Scientist: What sequences are we starting from?

Colleague: The target is a rhodanese domain-containing protein from the leotiomyceta fungi: MSNYTVASLKRVSAKALSEKILEEQEQAEPSFAVIDVRDVDYIGGHIKGSTNIPCNKIDALMPTLLRKVKDKKTVIFHCALSQQRGPFAALKYLRERDGLLAALGEAPPADQEVLLLERGFTGWQEDYGEDERLTEGFRKEIWR

The starting design is a 63-residue minibinder: ESLIEAFEKGMKDPKFRKKFKEFDKEFRDEAKSKASNLRDLSKYLDENFIPKLREFIRDFNKQ

Co-folded model of the target and the binder:
């Protein structure tokens, strides 16, 4: 129903996301999900609690993604830089979510925010890579 | 017609899906072969994904 473009995608800073993670870290079910769409460059760490759906496989993995995030208030996409793969995946999610829910006779969630993490994991790791509350599997040596 | 719309239309066609798998593998292999480190790999992927996908779709539609 809505016209989704790269220009219309809302963004969130690494700082704002880090605060949300820490705020909700004791909750069994966080209100948000982080979707990391890195593919062959998915190495050297990831945001704690994030799910990897490689961008080149997102079409095949869309049912899994939809089930994981259907009840989340906020879904945050990112790749390494959030310049092309991240926006592409977010737009595809928005179109597929609306289409699938319509086919099932359900209204799209009016309130779900879909955001793009500014500067992707490359930006994230500069500030939060070594913080084990926020980043898992960090390998500092590959980011030099 | 947006890139997303063109891609979704193409993915309904089995011939397009087969060629897309080939394109995808070649693009990722090229990125890995040209990059000397993680930052260059990510930069290549994020700078070239959209232009290469547009070119792939255009070439497929010309056949």
């Amino acid at each position: 129903m809505s016209n989704y473009t790269v220009a219309s995608l809302k963004r969130v800073s690494a700082k704002a996301l880090s605060e949300k993670i820490l705020e909700e870290q004791e909750q069994a079910e966080p209100s948000f999900a982080v979707i990391d769409v890195r593919d062959v460059d998915y190495i050297g760490g990831h945001i704690k609690g994030s799910t990897n759906i490689p961008c080149n496989k997102i079409d095949a993995l869309m049912p899994t993604l939809l089930r994981k995030v259907k009840d989340k208030k906020t879904v945050i996409f990112h790749c390494a830089l959030s310049q092309q793969r991240g926006p592409f995946a977010a737009l595809k999610y928005l179109r597929e979510r609306d289409g699938l829910l319509a086919a099932l006779g359900e209204a799209p969630p009016a309130d779900q925010e879909v955001l793009l993490l500014e500067r992707g994991f490359t930006g994230w790791q500069e500030d939060y890579g070594e913080d084990e509350r926020l980043t898992e599997g960090f390998r500092k040596e590959i980011w030099r | 017609e947006s890139l997303i719309e063109a891609f979704e239309k193409g993915m309904k066609d089995p011939k397009f899906r087969k060629k897309f798998k080939e394109f995808d593998k070649e693009f990722r292999d090229e990125a890995k072969s040209k990059a000397s480190n993680l930052r260059d790999l990510s930069k290549y992927l994020d700078e070239n994904f959209i232009p290469k996908l547009r070119e792939f779709i255009r070439d497929f539609n010309k056949q």

Scientist: And what does the site look like?

Colleague: Binder helix 1 lies against the target's helical Phe88, Leu91 and Arg95. Helix 2 meets the target's loop residues Asp39, Val40 and Asn56. Helix 3 runs from the target's Trp143 and Asp41, past the loop around Leu81, to Phe88. All structures and binding effects here are computed, not measured.

Scientist: What does the first round, Arg28Asn + Lys43Met, do to the binder?

Colleague: Predicted affinity holds level, so neither change is kept. Binder Arg28 forms a salt bridge with target Asp39 and touches Val40 and Asn56, while asparagine reaches only Val40. Position 43 grazes target Leu81 either way. The salt bridge appears dispensable.

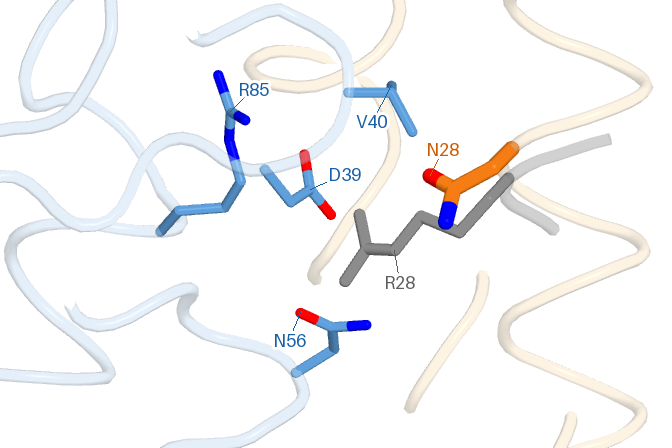
Arg28Asn near target Asp39, Val40, Asn56 and Arg85, with the old side chain gray, the new one orange and target residues blue. Throughout, dashed lines are the polar contacts of just the one model drawn; the text follows the consensus of the predictions, so the two can differ.

Scientist: What about Leu38Ile, on helix 3?

Colleague: Predicted affinity rises, making this the best design so far. Both side chains rest against target Asp41, Ile43, Ile142 and Trp143. Isoleucine branches closer to the backbone and may fit this largely hydrophobic patch better, but the contacts themselves don't explain the gain.

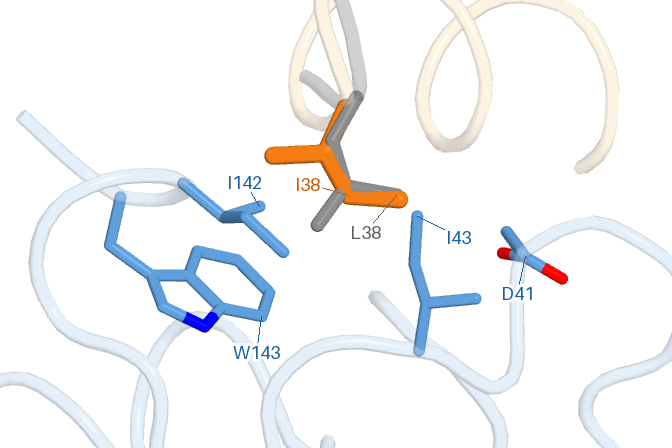
Leu38Ile with target Asp41, Ile43, Ile142 and Trp143.

Scientist: And Asp46Ser, further along that helix?

Colleague: Predicted affinity falls, so the aspartate stays. It hydrogen-bonds to the target backbone from Leu81 through Arg85 and pairs with Arg85's charge. Serine retains only a Leu81 contact and a backbone hydrogen bond to Gln84. A carboxylate can accept several hydrogen bonds at once, which a short, neutral hydroxyl probably cannot match.

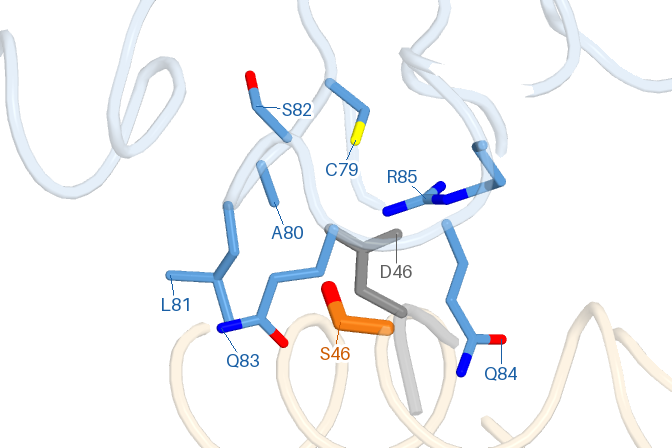
Asp46Ser beside the target stretch from Cys79 to Arg85.

Scientist: How does Leu3Met + Ser42Tyr fare?

Colleague: Predicted affinity falls sharply, and the pair is discarded. The binder can no longer be placed reliably, so there are no new contacts to read. Beforehand, Leu3 has no lasting contact with the target, while Ser42 hydrogen-bonds to target Asp41. Crowding by the tyrosine ring is plausible, though neither change is tested alone.

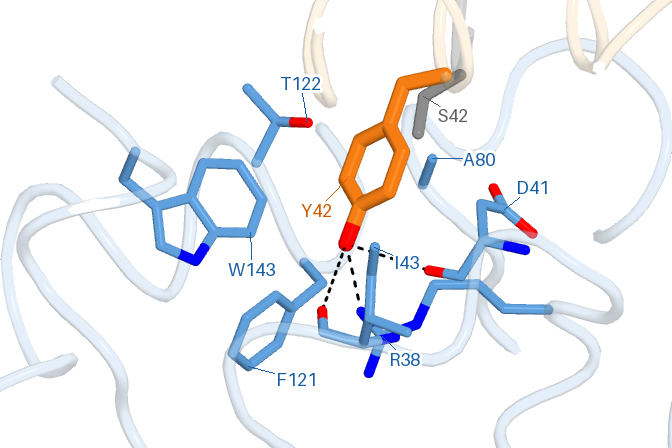
Ser42Tyr among target residues including Asp41, Ile43, Ala80 and Trp143.

Scientist: What happens with Asp24Glu + Arg28Lys, on helix 2?

Colleague: There is a large fall in predicted affinity, and both are dropped. Binder Glu24 still touches target Asn56 but loses aspartate's hydrogen bond. Lys28 bonds to Asn56 instead and lacks the salt bridge to target Asp39. That bridge seemed expendable earlier, so the longer side chain at 24 is a suspect, but the changes can't be separated.

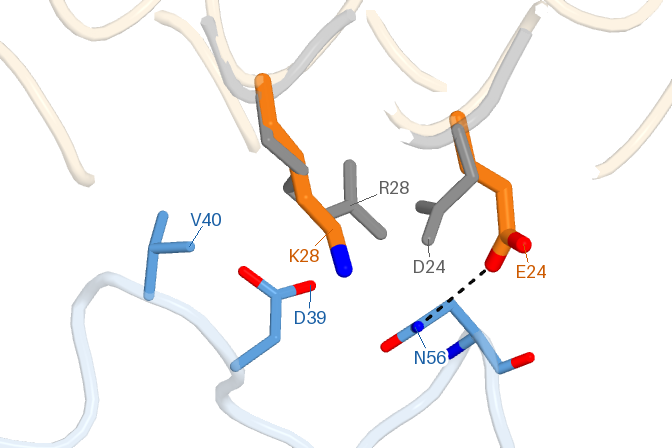
Asp24Glu + Arg28Lys with target Asp39, Val40 and Asn56.

Scientist: And Phe7Tyr, on helix 1?

Colleague: With this one, predicted affinity rises, and it becomes the best design so far. The ring still lies against target Phe88 and Lys92, and the added hydroxyl hydrogen-bonds to target Asp59. Binder Ile4 also picks up Lys92, while Glu5 loses its salt bridge to target Arg95. Tyrosine likely helps by adding a polar bond without sacrificing aromatic packing.

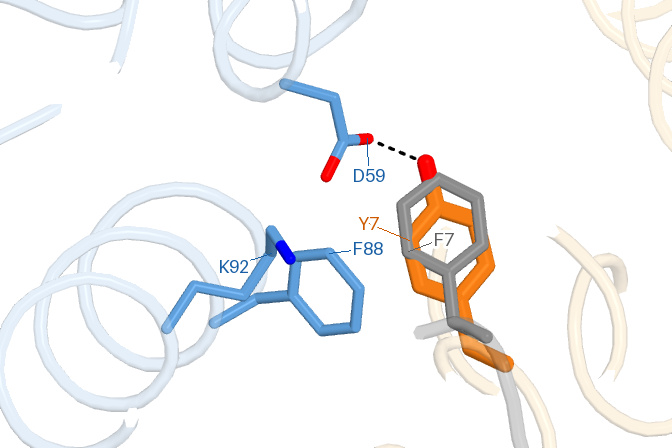
Phe7Tyr with target Asp59, Phe88 and Lys92.

Scientist: What does Glu47Gln do?

Colleague: Predicted affinity is essentially unchanged, so Glu47 remains. Both versions make a backbone hydrogen bond to target Gln84, which shouldn't depend on the side chain's charge.

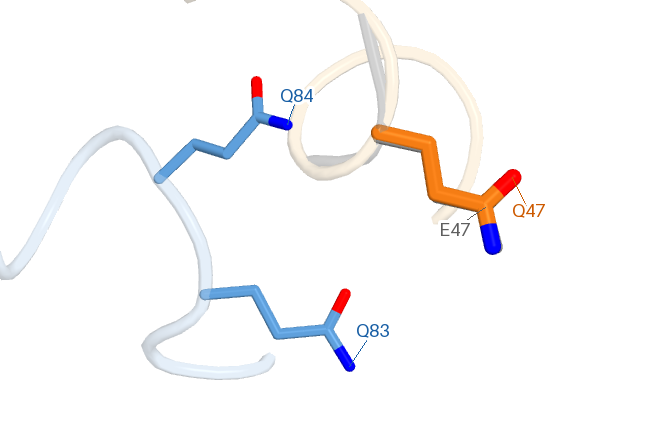
Glu47Gln near target Gln83 and Gln84.

Scientist: What about Leu41Ala?

Colleague: It makes predicted affinity fall and isn't kept. Binder Leu41 covers target Val40 and Asp41, whereas alanine makes no persistent contact. Binder Asp46 also loses its bonds to the backbone of target Gln84 and Arg85, although Lys32 gains a contact with target Val40. The leucine's bulk may both bury surface and help seat helix 3.

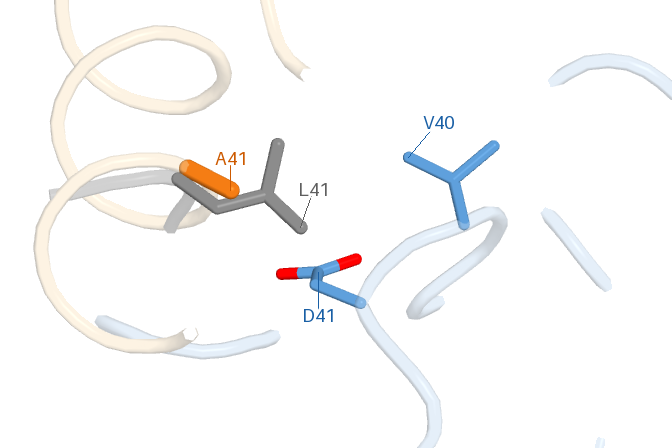
Leu41Ala with target Val40 and Asp41.

Scientist: And Glu47Asn?

Colleague: No real shift in predicted affinity, and the design stays as it is. The backbone bond to target Gln84 survives with a shorter, neutral side chain, so length seems to matter little here too.

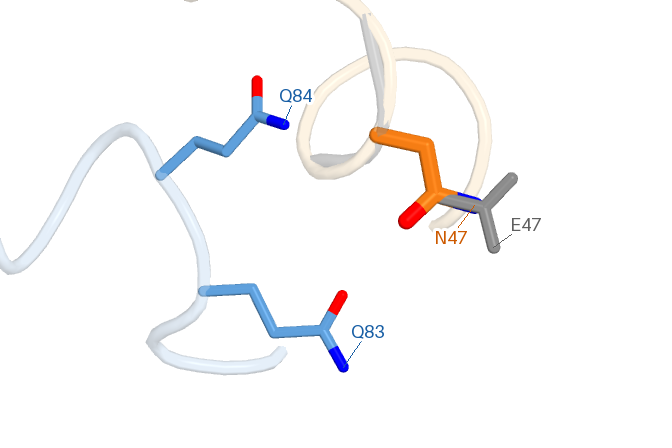
Glu47Asn near target Gln83 and Gln84.

Scientist: How does Ser42Gly + Ile50Asp turn out?

Colleague: Predicted affinity rises, and both enter the best design so far. Glycine gives up the hydrogen bond to target Asp41 and only skims the surface. Binder Asp50 keeps the contacts with target Gln84 but leaves Phe88. Elsewhere, binder Glu8 gains a salt bridge to target Lys92, Lys43 reaches target Leu81, and Asn48 adds a backbone bond to Gln84. Binder Arg39 and Phe49 lose packing against target Trp143 and Cys55, respectively. The binder may be settling differently, but neither change can take the credit alone.

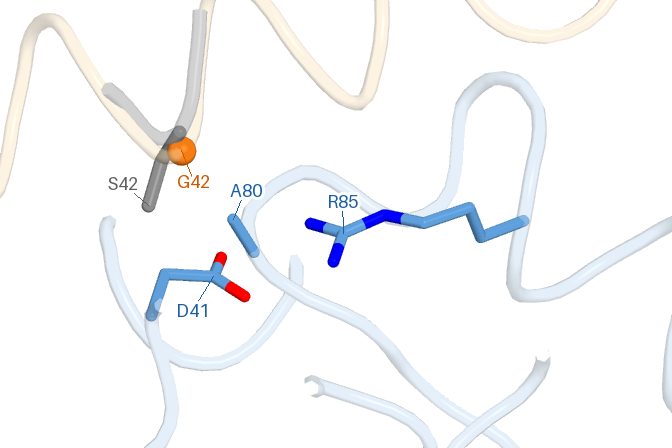
Ser42Gly with target Asp41, Ala80 and Arg85.

Scientist: What comes of Leu45Asn + Asn48Leu?

Colleague: A steep fall in predicted affinity, so the pair is rejected. Binder Leu45 spans target Asp41 and Arg85, while asparagine touches only Arg85. Leu48 loses the backbone bond to target Gln84. Either the reduced nonpolar packing or that lost bond could be responsible.

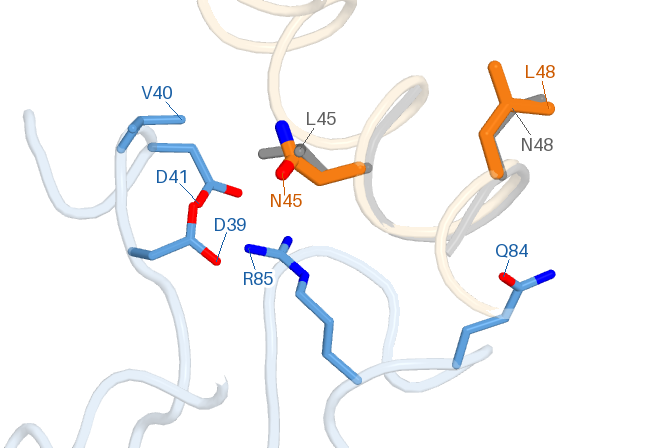
Leu45Asn + Asn48Leu with target Asp39, Val40, Asp41, Gln84 and Arg85.

Scientist: And Ser2Thr + Glu5Asp, near the N-terminus?

Colleague: Predicted affinity stays about where it is, and neither is adopted. Binder position 2 has no stable target contact in either form. Asp5 makes a salt bridge with target Arg95, which Glu5 only brushes, while binder Asn48 loses its bond to target Gln84.

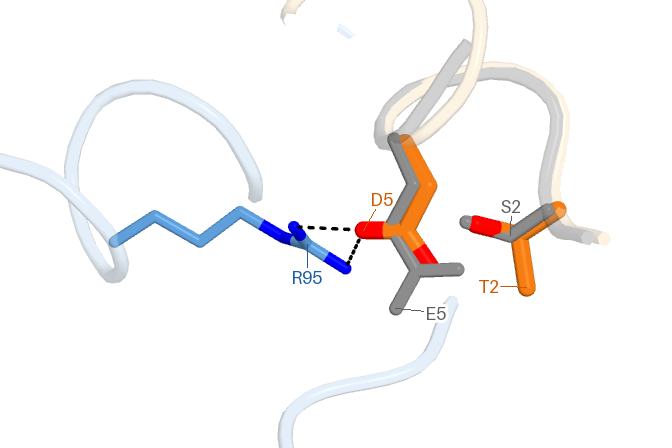
Ser2Thr + Glu5Asp with target Arg95.

Scientist: What about Glu5Asp + Asp24Ser?

Colleague: Predicted affinity hardly moves, so these aren't carried forward. Binder Asp5 again pairs with target Arg95, and Ser24 loses the hydrogen bond to target Asn56. Unless gains elsewhere compensate, that bond isn't essential, so its loss alone probably doesn't explain the Asp24Glu + Arg28Lys result.

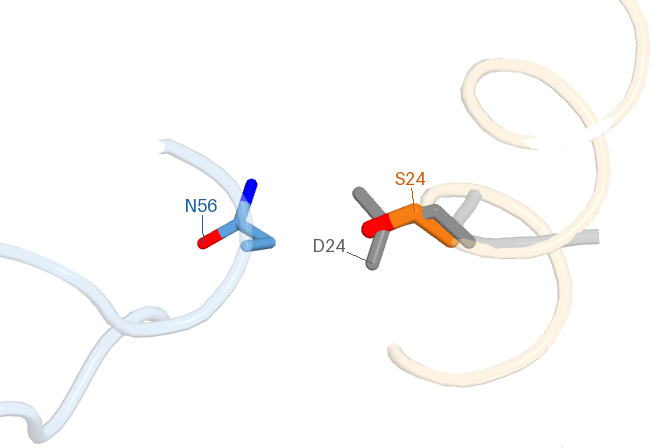
Asp24Ser near target Asn56.

Scientist: How about Asp24Leu + Leu45Gln?

Colleague: Predicted affinity falls a long way, and both are set aside. No dependable bound arrangement emerges. The pair puts a hydrophobic residue by the target's polar Asn56, and a polar one where leucine packs against target Asp41 and Arg85. Larger residues at 24 and polar ones at 45 have each accompanied large losses before, so either could be the cause.

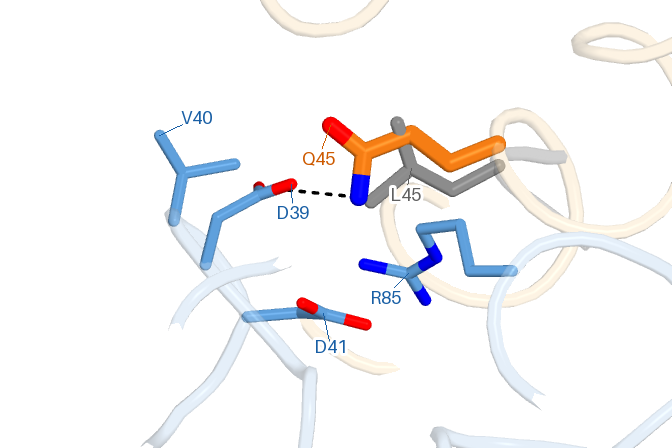
Leu45Gln with target Asp39, Val40, Asp41 and Arg85.

Scientist: What does Glu5Asp do by itself?

Colleague: It leaves predicted affinity about level, so Glu5 stays. The salt bridge to target Arg95 forms, but binder Glu8 stops packing against that arginine. The two acids may simply be sharing one partner.

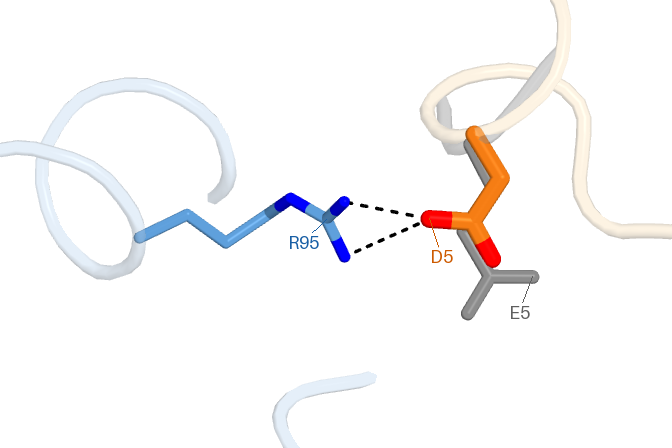
Glu5Asp with target Arg95.

Scientist: And Glu47Gln, on the current design?

Colleague: Predicted affinity is again steady, and the change isn't kept. Glutamine retains the backbone bond to target Gln84 and adds a hydrogen bond to target Gln83. That may do little more than replace a bond to water.

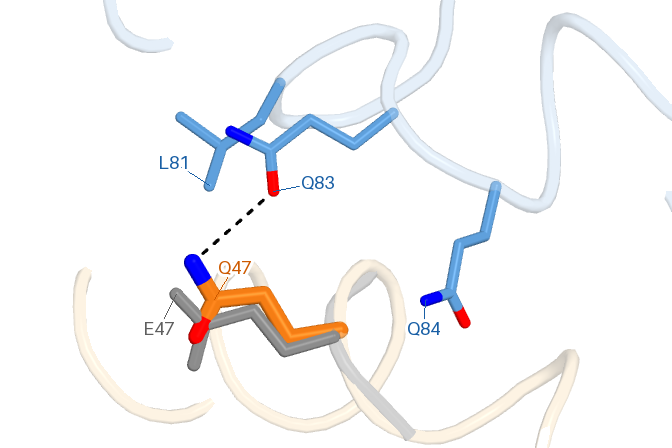
Glu47Gln with target Leu81, Gln83 and Gln84.

Scientist: Which design comes out best overall?

Colleague: The one carrying Phe7Tyr + Leu38Ile + Ser42Gly + Ile50Asp: ESLIEAYEKGMKDPKFRKKFKEFDKEFRDEAKSKASNIRDLGKYLDENFDPKLREFIRDFNKQ

Its predicted affinity is far above the starting design's, and its interface is modelled with confidence.

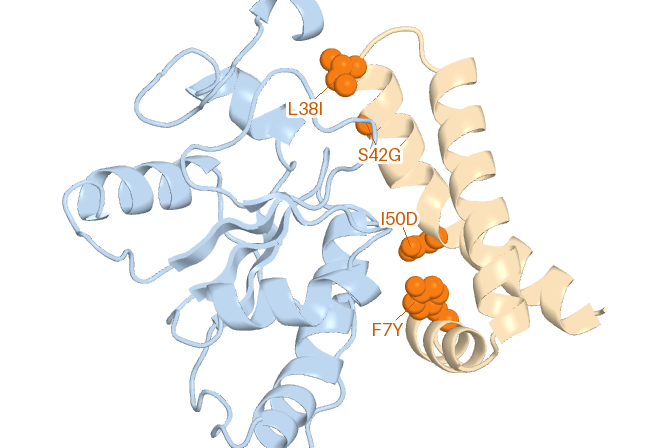
The final complex, with the target pale blue, the binder pale orange and side chains that differ from the start as orange spheres.

Scientist: So what does this target want from a binder?

Colleague: The predictions favor an aspartate at binder position 46, bonded to the target's Leu81 loop and paired with Arg85. Around it they favor nonpolar packing: isoleucine at 38 against target Ile43, Ile142 and Trp143, leucine at 41 against target Val40, and probably leucine at 45. Tyrosine at 7 serves both target Phe88 and Asp59, with binder Ile4, Phe49 and Leu53 also surrounding Phe88. Gly42 and Asp50 are favored as a pair, and binder residues 47 to 50 make backbone bonds to target Gln84.

The predictions argue against trimming Asp46 or Leu41. Bulk at 42, larger residues at 24 and polar ones at 45 also look risky, though that evidence comes only from paired changes. An extra salt bridge at 5 or hydrogen bond at 47 brings no clear predicted gain.